# A minibinder against a Pararobbsia AraC effector-binding domain-containing protein

Target sequence: MDAQHAFELAPPRFEHGPERKIAGFGERYRHGAVEGIPGLWYRFAPLIGKVPHQAGSVTYGVCYGGDETSFDYLAGVEVSSHVGLDETFRTVTLPATEYAVFTHRGHVSGIHQTFEMIWGRWLPESGRQFAQSPMFERYGEAFDPATSSGDVEIWCPLQT

Starting binder: SNEILRRLLNFDFAANGGNASEYFALLLELMRRLERDGEDAFDFSEFFDEDDDLQDIFQKLFRRMRGVPGAQNFIRFLYYRYPELLRRRR

Backbone model:
Amino acid sequence: MDAQHAFELAPPRFEHGPERKIAGFGERYRHGAVEGIPGLWYRFAPLIGKVPHQAGSVTYGVCYGGDETSFDYLAGVEVSSHVGLDETFRTVTLPATEYAVFTHRGHVSGIHQTFEMIWGRWLPESGRQFAQSPMFERYGEAFDPATSSGDVEIWCPLQT
Amino acid sequence: SNEILRRLLNFDFAANGGNASEYFALLLELMRRLERDGEDAFDFSEFFDEDDDLQDIFQKLFRRMRGVPGAQNFIRFLYYRYPELLRRRR
Repeated sequence: MDAQHAFELAPPRFEHGPERKIAGFGERYRHGAVEGIPGLWYRFAPLIGKVPHQAGSVTYGVCYGGDETSFDYLAGVEVSSHVGLDETFRTVTLPATEYAVFTHRGHVSGIHQTFEMIWGRWLPESGRQFAQSPMFERYGEAFDPATSSGDVEIWCPLQT
Repeated sequence: SNEILRRLLNFDFAANGGNASEYFALLLELMRRLERDGEDAFDFSEFFDEDDDLQDIFQKLFRRMRGVPGAQNFIRFLYYRYPELLRRRR
């Protein structure tokens, strides 16, 4: 029983997140064709700690602007202001709203299992709906970029 | 059998208060069944034009949830997880 069912989705916490301004490097990707995302992070990583008005050292992976074929992705950090950002930066604002926050544990390559449990089991059982605003991944101190492993938070905005 | 397809096509978003979570789960199960069992798991001709390929069928199912909160994030996840099923060209 245990090995086949070892994966479990821990219950989310619920958090009213503040408005967050995220700045970093962004590109548009076709769905399922995201092999460029690691390269985007490689190009952005030397700037972490050096972004004008950077607030903290937490990094964010934000998916936004999606349609049936493609989406925008931003690899970034929180900033308190857009002032001083040159043209190479892209920005997105994450709205102040309630979020269900899930923790993915392990290597990021396994994150699809976490998403599958969120969409396939948690959401229909929760009685909740997700909002139209961006879902995003938050990479804090419990995540080790050198191993691409640790705890990754998945922030899912809730319809109120 | 075709029960998953029937439930997707007959899903009444208004009757569910606009909550599409069950529709998302049904689509995910359809994708799982297609990956596991192939196209022969379903008789698509019961509900779709015989000239529709899988991409046409998925686009019709996705259009039913146009404007639904969270749908774009769900579609992005499906393309990430099932690229072989969803990105085919004629």

All structures and binding outcomes here are predictions from modeled interfaces, not measurements.

## Around the target's W119

In round 1, editing the starting binder by S21Y, F24L and R66K was predicted to make it bind much less strongly. In binder helix 2, Y21 added contacts with the target's Q129 and F130 backbone, but the smaller L24 kept only target W119 and lost L123. Loop residue K66 dropped the arginine's salt bridge to target E68, so conserving the charge did not conserve the interaction.

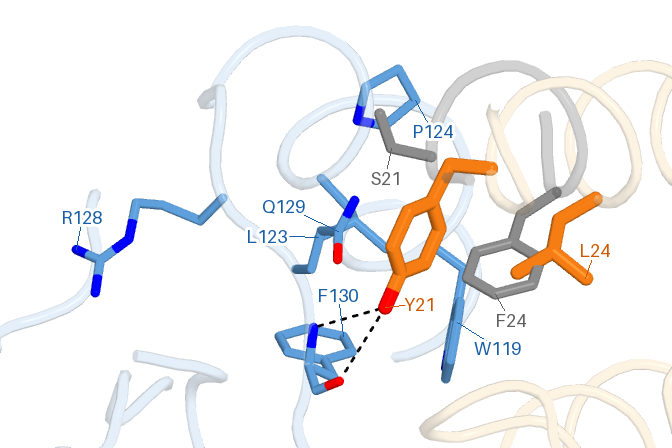
S21Y and F24L near target W119, L123, Q129 and F130, with old side chains gray, new ones orange and target residues blue. Each close-up shows one of several predicted models, with close polar atoms joined by dashes; the text follows the consensus of the predictions, so the two can differ.

Round 2 evaluated Q59N, P69T and N73Y, which badly hurt predicted binding. The binder's P69 had rested on target A131 and its N73, in helix 4, on target W119 and M135, while its Q59 only grazed the target. The variant could not be placed reliably, so a looser loop or a crowded tyrosine remained conjectures.

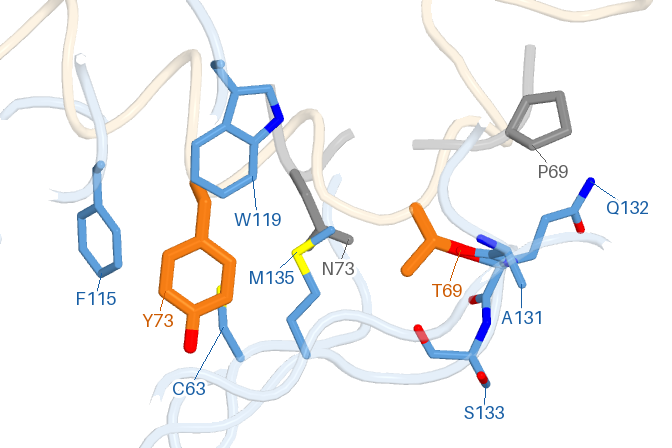
N73Y and P69T near target W119, A131 and M135.

With F24L, A25E and F77L in round 3, the binder was expected to bind less avidly. The binder's L24 again lost target L123, and L77 in helix 4 kept target F115 and W119 but lost E116. Trading aromatic rings for leucines probably covered less of this target helix, a loss that E25's closer contact with target P124 did not offset.

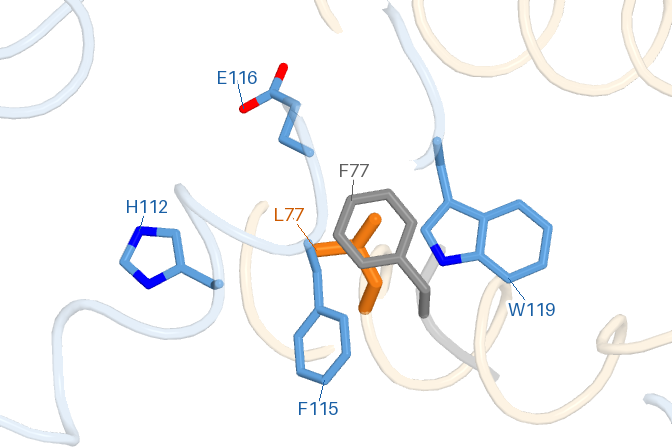
F77L near target F115, E116 and W119.

Round 4 combined L28Y, N73D and F74V, and the modeled complex was greatly destabilized. The binder's Y28 settled against target G120. Its D73 and V74 both still met target W119, but D73 lost M135. A charge beside nonpolar side chains and the loss of a ring were both plausible costs.

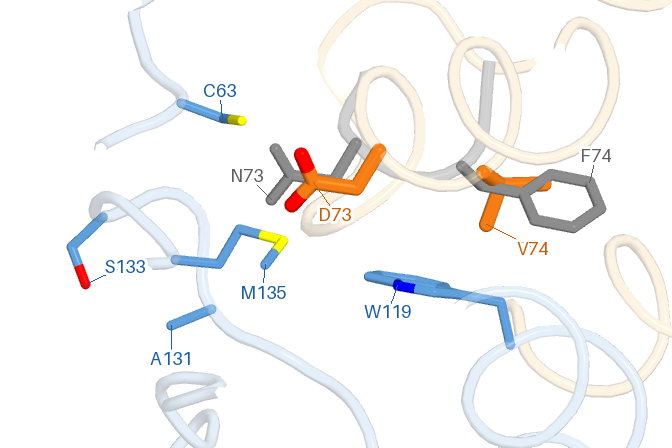
N73D and F74V near target W119 and M135.

## Helix 4 and the opposing helix 2

Computationally, round 5's binder, carrying D37E and I75G, compared favorably with the start and became the working design. Binder position 37 had no lasting target contact before or after, and G75 gave up the isoleucine's contact with target E68. Elsewhere, the binder's N19 and N73 gained hydrogen bonds to the target backbone at R128 and S133, and its L28 reached target W119. This suggested that the binder had settled a little differently.

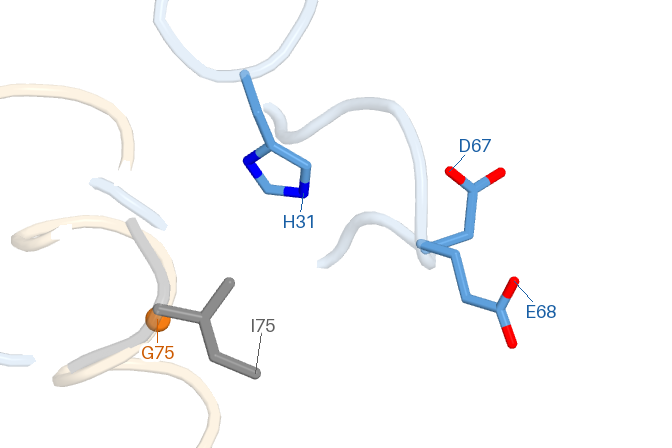
I75G near target H31, D67 and E68.

Round 6 brought N19S, R76V and F77W, which sharply impaired predicted binding. The binder's N19 had held the target's R128 backbone, its R76 had lain against target H31, C63 and F71, and its F77 against target F115, E116 and W119. With several contact sites disturbed and no dependable docked model, no single replacement could be blamed.

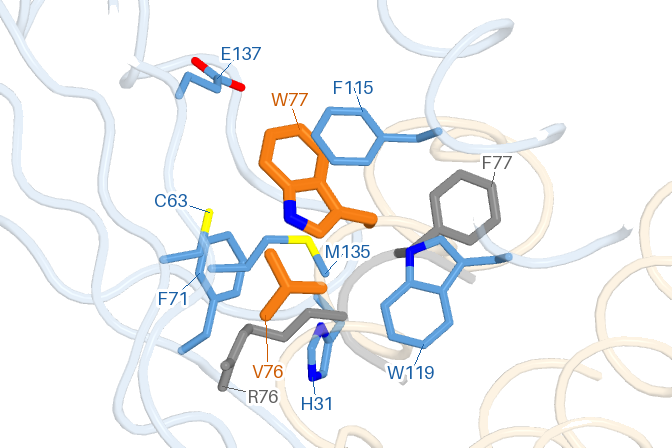
F77W and R76V near target H31, C63, F71, F115 and W119.

Editing the working design by L28V and V68L in round 7 made it bind far less strongly in the model. The binder's V28 met target E116 and G120 where leucine had met W119, and loop position 68 skimmed target Q132 either way. The binder's N19 lost its hydrogen bond, but new contacts formed elsewhere, leaving the size of the drop unexplained.

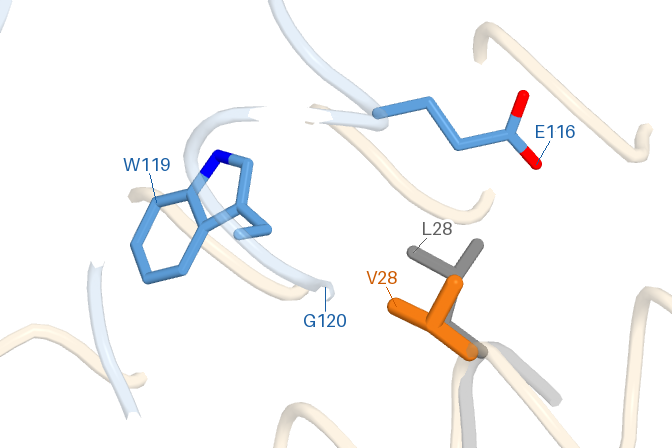
L28V near target E116, W119 and G120.

Round 8 evaluated L5I and R76W, which neither helped nor hurt predicted binding appreciably and were not kept. Binder position 5, in helix 1, stayed away from the target. The binder's W76 retained target C63 and F71 but not H31, while its Q72 gained a hydrogen bond to the target's G65 backbone. The site apparently accepted a large ring in place of a positive charge.

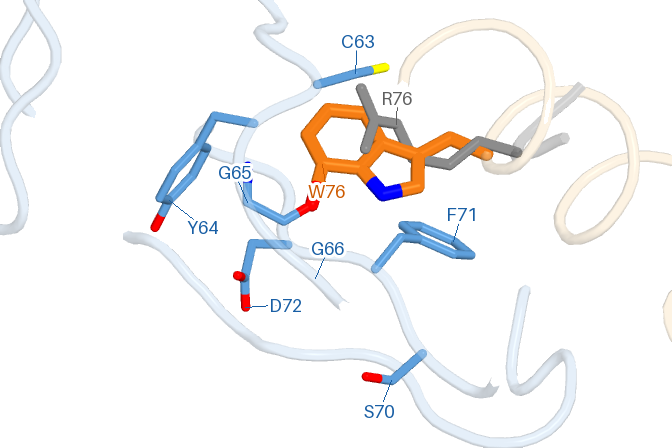
R76W near target C63, G65 and F71.

## The W119 contacts and the rim

With N19T and L28Q in round 9, the binder was expected to bind far less avidly, and its position on the target became uncertain. Threonine may have been too short to copy the binder's N19 hydrogen bond to the target's R128 backbone. Glutamine put a polar group where the binder's L28 had lain against target W119.

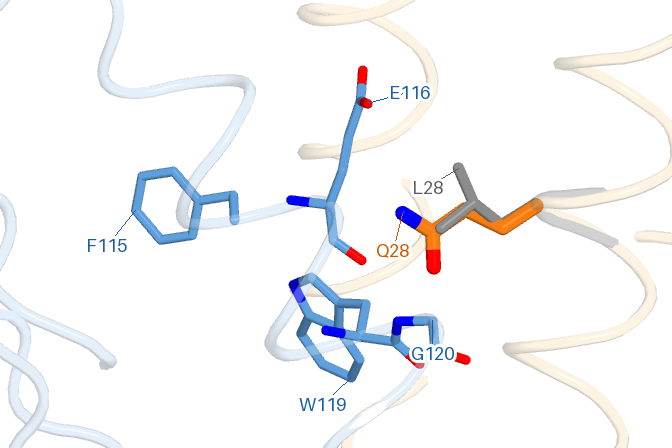
L28Q, overlaid on the earlier design's pose, near target E116, W119 and G120.

Round 10 paired F74L with R87H, and the predicted complex was severely destabilized. The binder's F74 had leaned on target W119, and its R87, in helix 5, on target G32. No trustworthy pose emerged. As in round 4, the ring at 74 may have been missed, though neither round changed it alone.

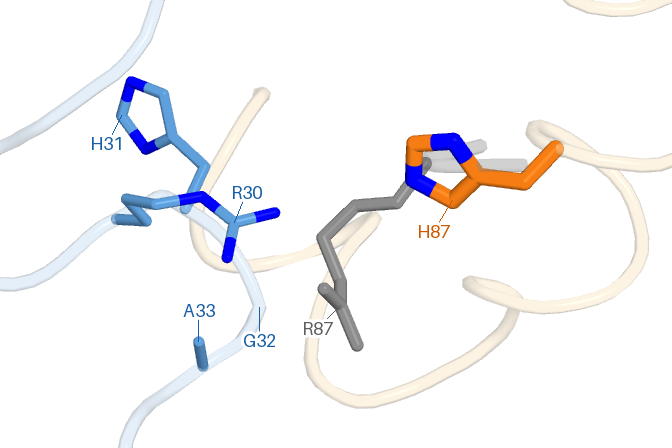
R87H, overlaid on the earlier design's pose, near target H31, G32 and A33.

## The middle of helix 4 and its flanking loop

Computationally, round 11's binder, carrying F24W, R76E and F77Y, compared very unfavorably with the working design. The replacements enlarged the binder's rings against target W119 and put an acid where its R76 had met target C63 and F71. That acid, or the added hydroxyl at 77, could have been costly to bury, but the pose was too uncertain to tell.

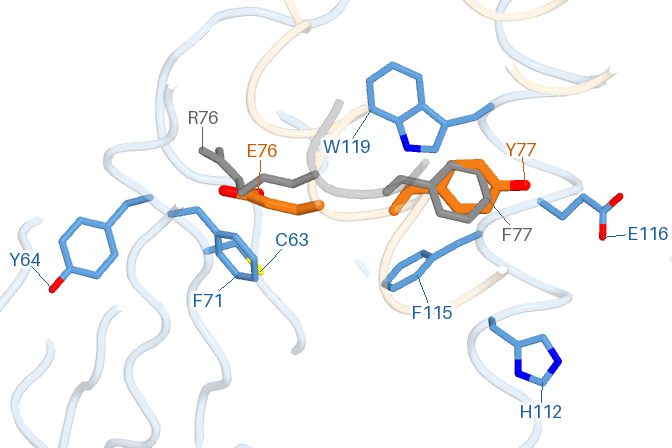
R76E and F77Y near target C63, F71, F115 and W119.

Round 12 brought L28V, V68L and G75I, which improved predicted binding and were carried into the working design. The binder's V28 again moved from target W119 to E116 and G120, and its L68 made no persistent contact. The restored I75 only brushed target H31, while the binder's Q72 gained a hydrogen bond to the target's G66 backbone.

This variant differed from round 7's only at position 75, so isoleucine was much better than glycine alongside V28 and L68. It may have steadied helix 4, since glycine tends to loosen helices. Round 5 had improved with the opposite replacement, which suggested that the effect depended on the rest of the binder.

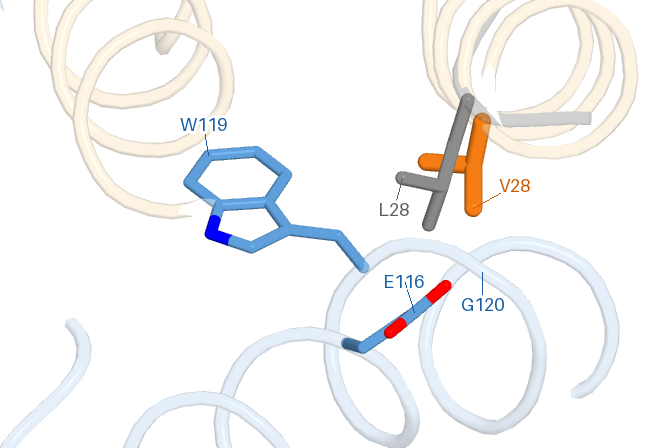
L28V near target E116, W119 and G120.

Editing the binder by R76Q and R81G in round 13 was predicted to make it bind much less strongly. Its Q76 lost target H31 but made hydrogen bonds to the target backbone at C63 and G66. Its G81 lost the salt bridge to target E116 and most of the contact with H112, from which the binder's Y80 also parted. The losses at this end of helix 4 seemed to outweigh the new bonds.

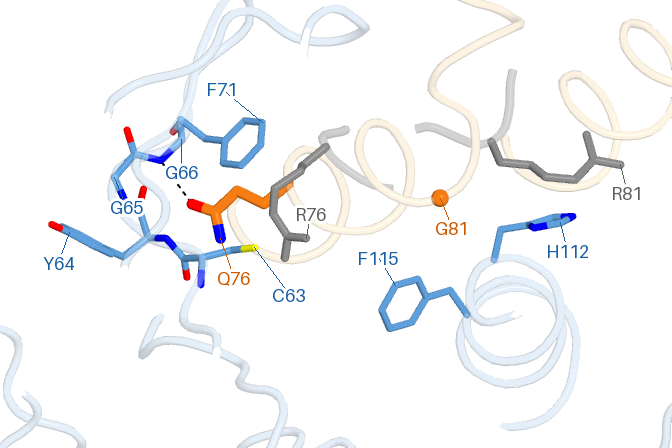
R76Q and R81G near target C63, G66, F71 and H112.

Round 14 evaluated R66N, R76V and F77K, which hurt modeled binding considerably. The binder's N66 lost the salt bridge to target E68, and its short V76 reached only target F71. Its K77 formed a salt bridge with target E137 but left W119 and E116. The new ion pair was probably poor compensation for so much lost packing.

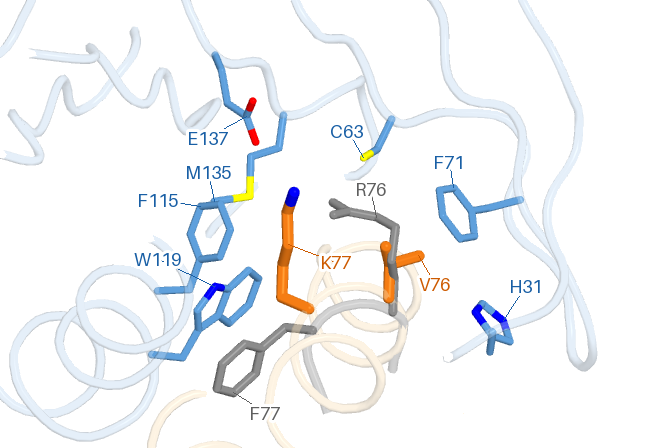
F77K and R76V near target F71, F115, W119 and E137.

With S21A, Q55H and R76W in round 15, the binder was expected to bind more avidly, and it became the working design. Its A21 added target P124 to the contact with L123, while position 55 remained outside the interface. Its W76 kept target H31, C63 and F71 and also reached F115. The broad ring may have filled this site better than in round 8, where it missed H31 and F115, although the accompanying replacements could have contributed.

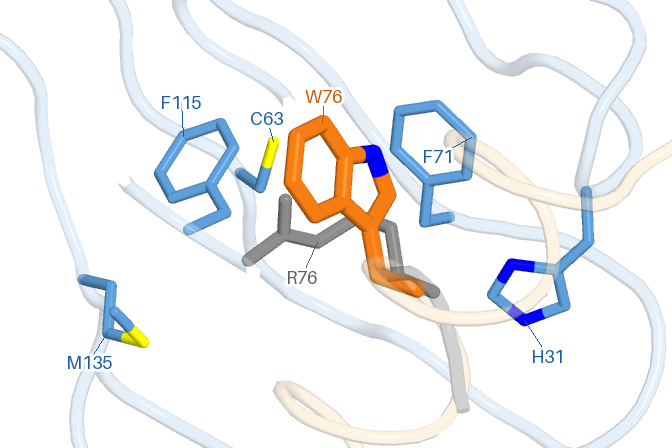
R76W near target H31, C63, F71 and F115.

## The two ends of helix 4

Round 16 paired R66E with P69L in the binder loop before helix 4, and the computed complex was strongly destabilized. The binder's E66 sat close to target E68, turning a salt bridge into a likely repulsion. Its L69 kept target Q159 but exchanged A131 for Q132, and the loop lost proline's rigidity.

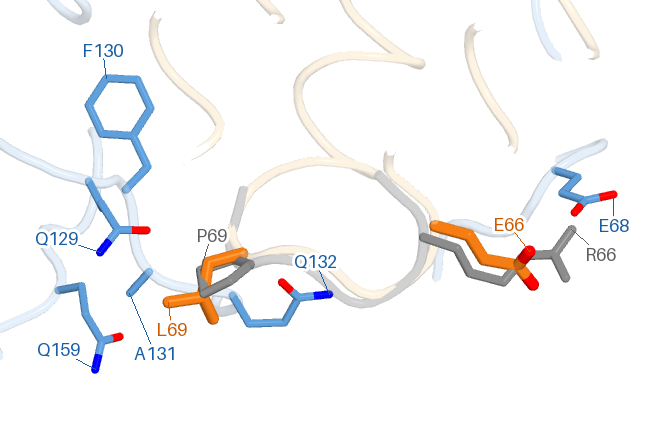
P69L and R66E near target E68, A131, Q132 and Q159.

Computationally, round 17's binder, carrying L68V, N73E and F77S, bound far less favorably than the working design and had no well-defined pose. Binder position 68 had been marginal, but its N73 had touched target W119 and M135 and bonded to the S133 backbone. Glutamate lacks asparagine's side-chain hydrogen-bond donor, and serine at 77 would leave much of target F115 and W119 uncovered.

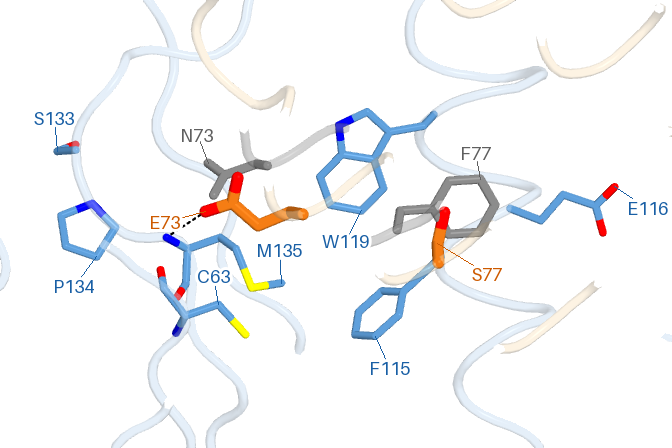
N73E and F77S near target F115, W119, S133 and M135.

Round 18 brought G18Y and Y80V, which greatly impaired predicted binding. Binder loop position 18 only grazed target Q129 either way, though the neighboring N19 lost its hydrogen bond, perhaps because the loop needed glycine's flexibility. The binder's Y80 had spanned target V34, I111, H112 and F115, whereas V80 reached only H112.

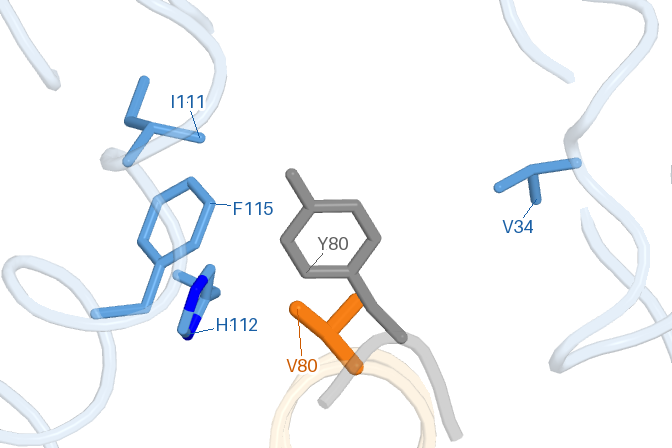
Y80V near target V34, I111, H112 and F115.

## The resulting design

The best design was the one from round 15, with a confidently modeled interface and far better predicted binding than the start. It carried S21A, L28V, D37E, Q55H, V68L and R76W, with position 75 back at isoleucine.

Final binder: SNEILRRLLNFDFAANGGNAAEYFALLVELMRRLEREGEDAFDFSEFFDEDDDLHDIFQKLFRRMRGLPGAQNFIWFLYYRYPELLRRRR

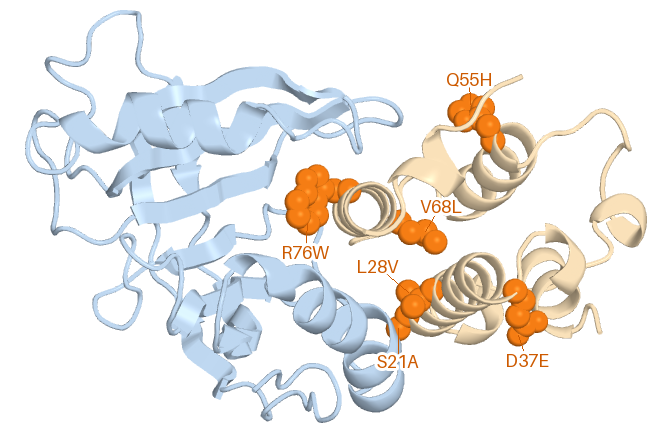
The whole final complex, with the target pale blue, the binder pale orange and side chains that differ from the start as orange spheres.

## What the target wants from a binder

The predictions favored aromatic coverage of the target helix running from I111 to P124. The binder's F24, F74 and F77 surrounded target W119, and its Y80 covered target V34, I111, H112 and F115. Binder position 76 suited a large side chain, arginine or tryptophan, against target H31, C63 and F71. Along binder helix 2, the compact A21 and V28 fitted beside target L123, P124 and G120, with V28 favored in the company of I75.

Around this center, the best models had arginines at binder positions 32 and 81 paired with target E116, and at 66 with target E68. The binder's N19 and N73 hydrogen-bonded to the target backbone, and its P69 rested on target A131.

The predictions disfavored variants that shrank the aromatic residues, replaced F77 even with a larger ring, replaced either asparagine or P69, or lost the salt bridges from R66 or R81. An acid facing target E68 looked particularly unsuitable. Because replacements always came in groups, these preferences were inferred from recurring patterns, and a new hydrogen bond or salt bridge did not by itself signal a better design.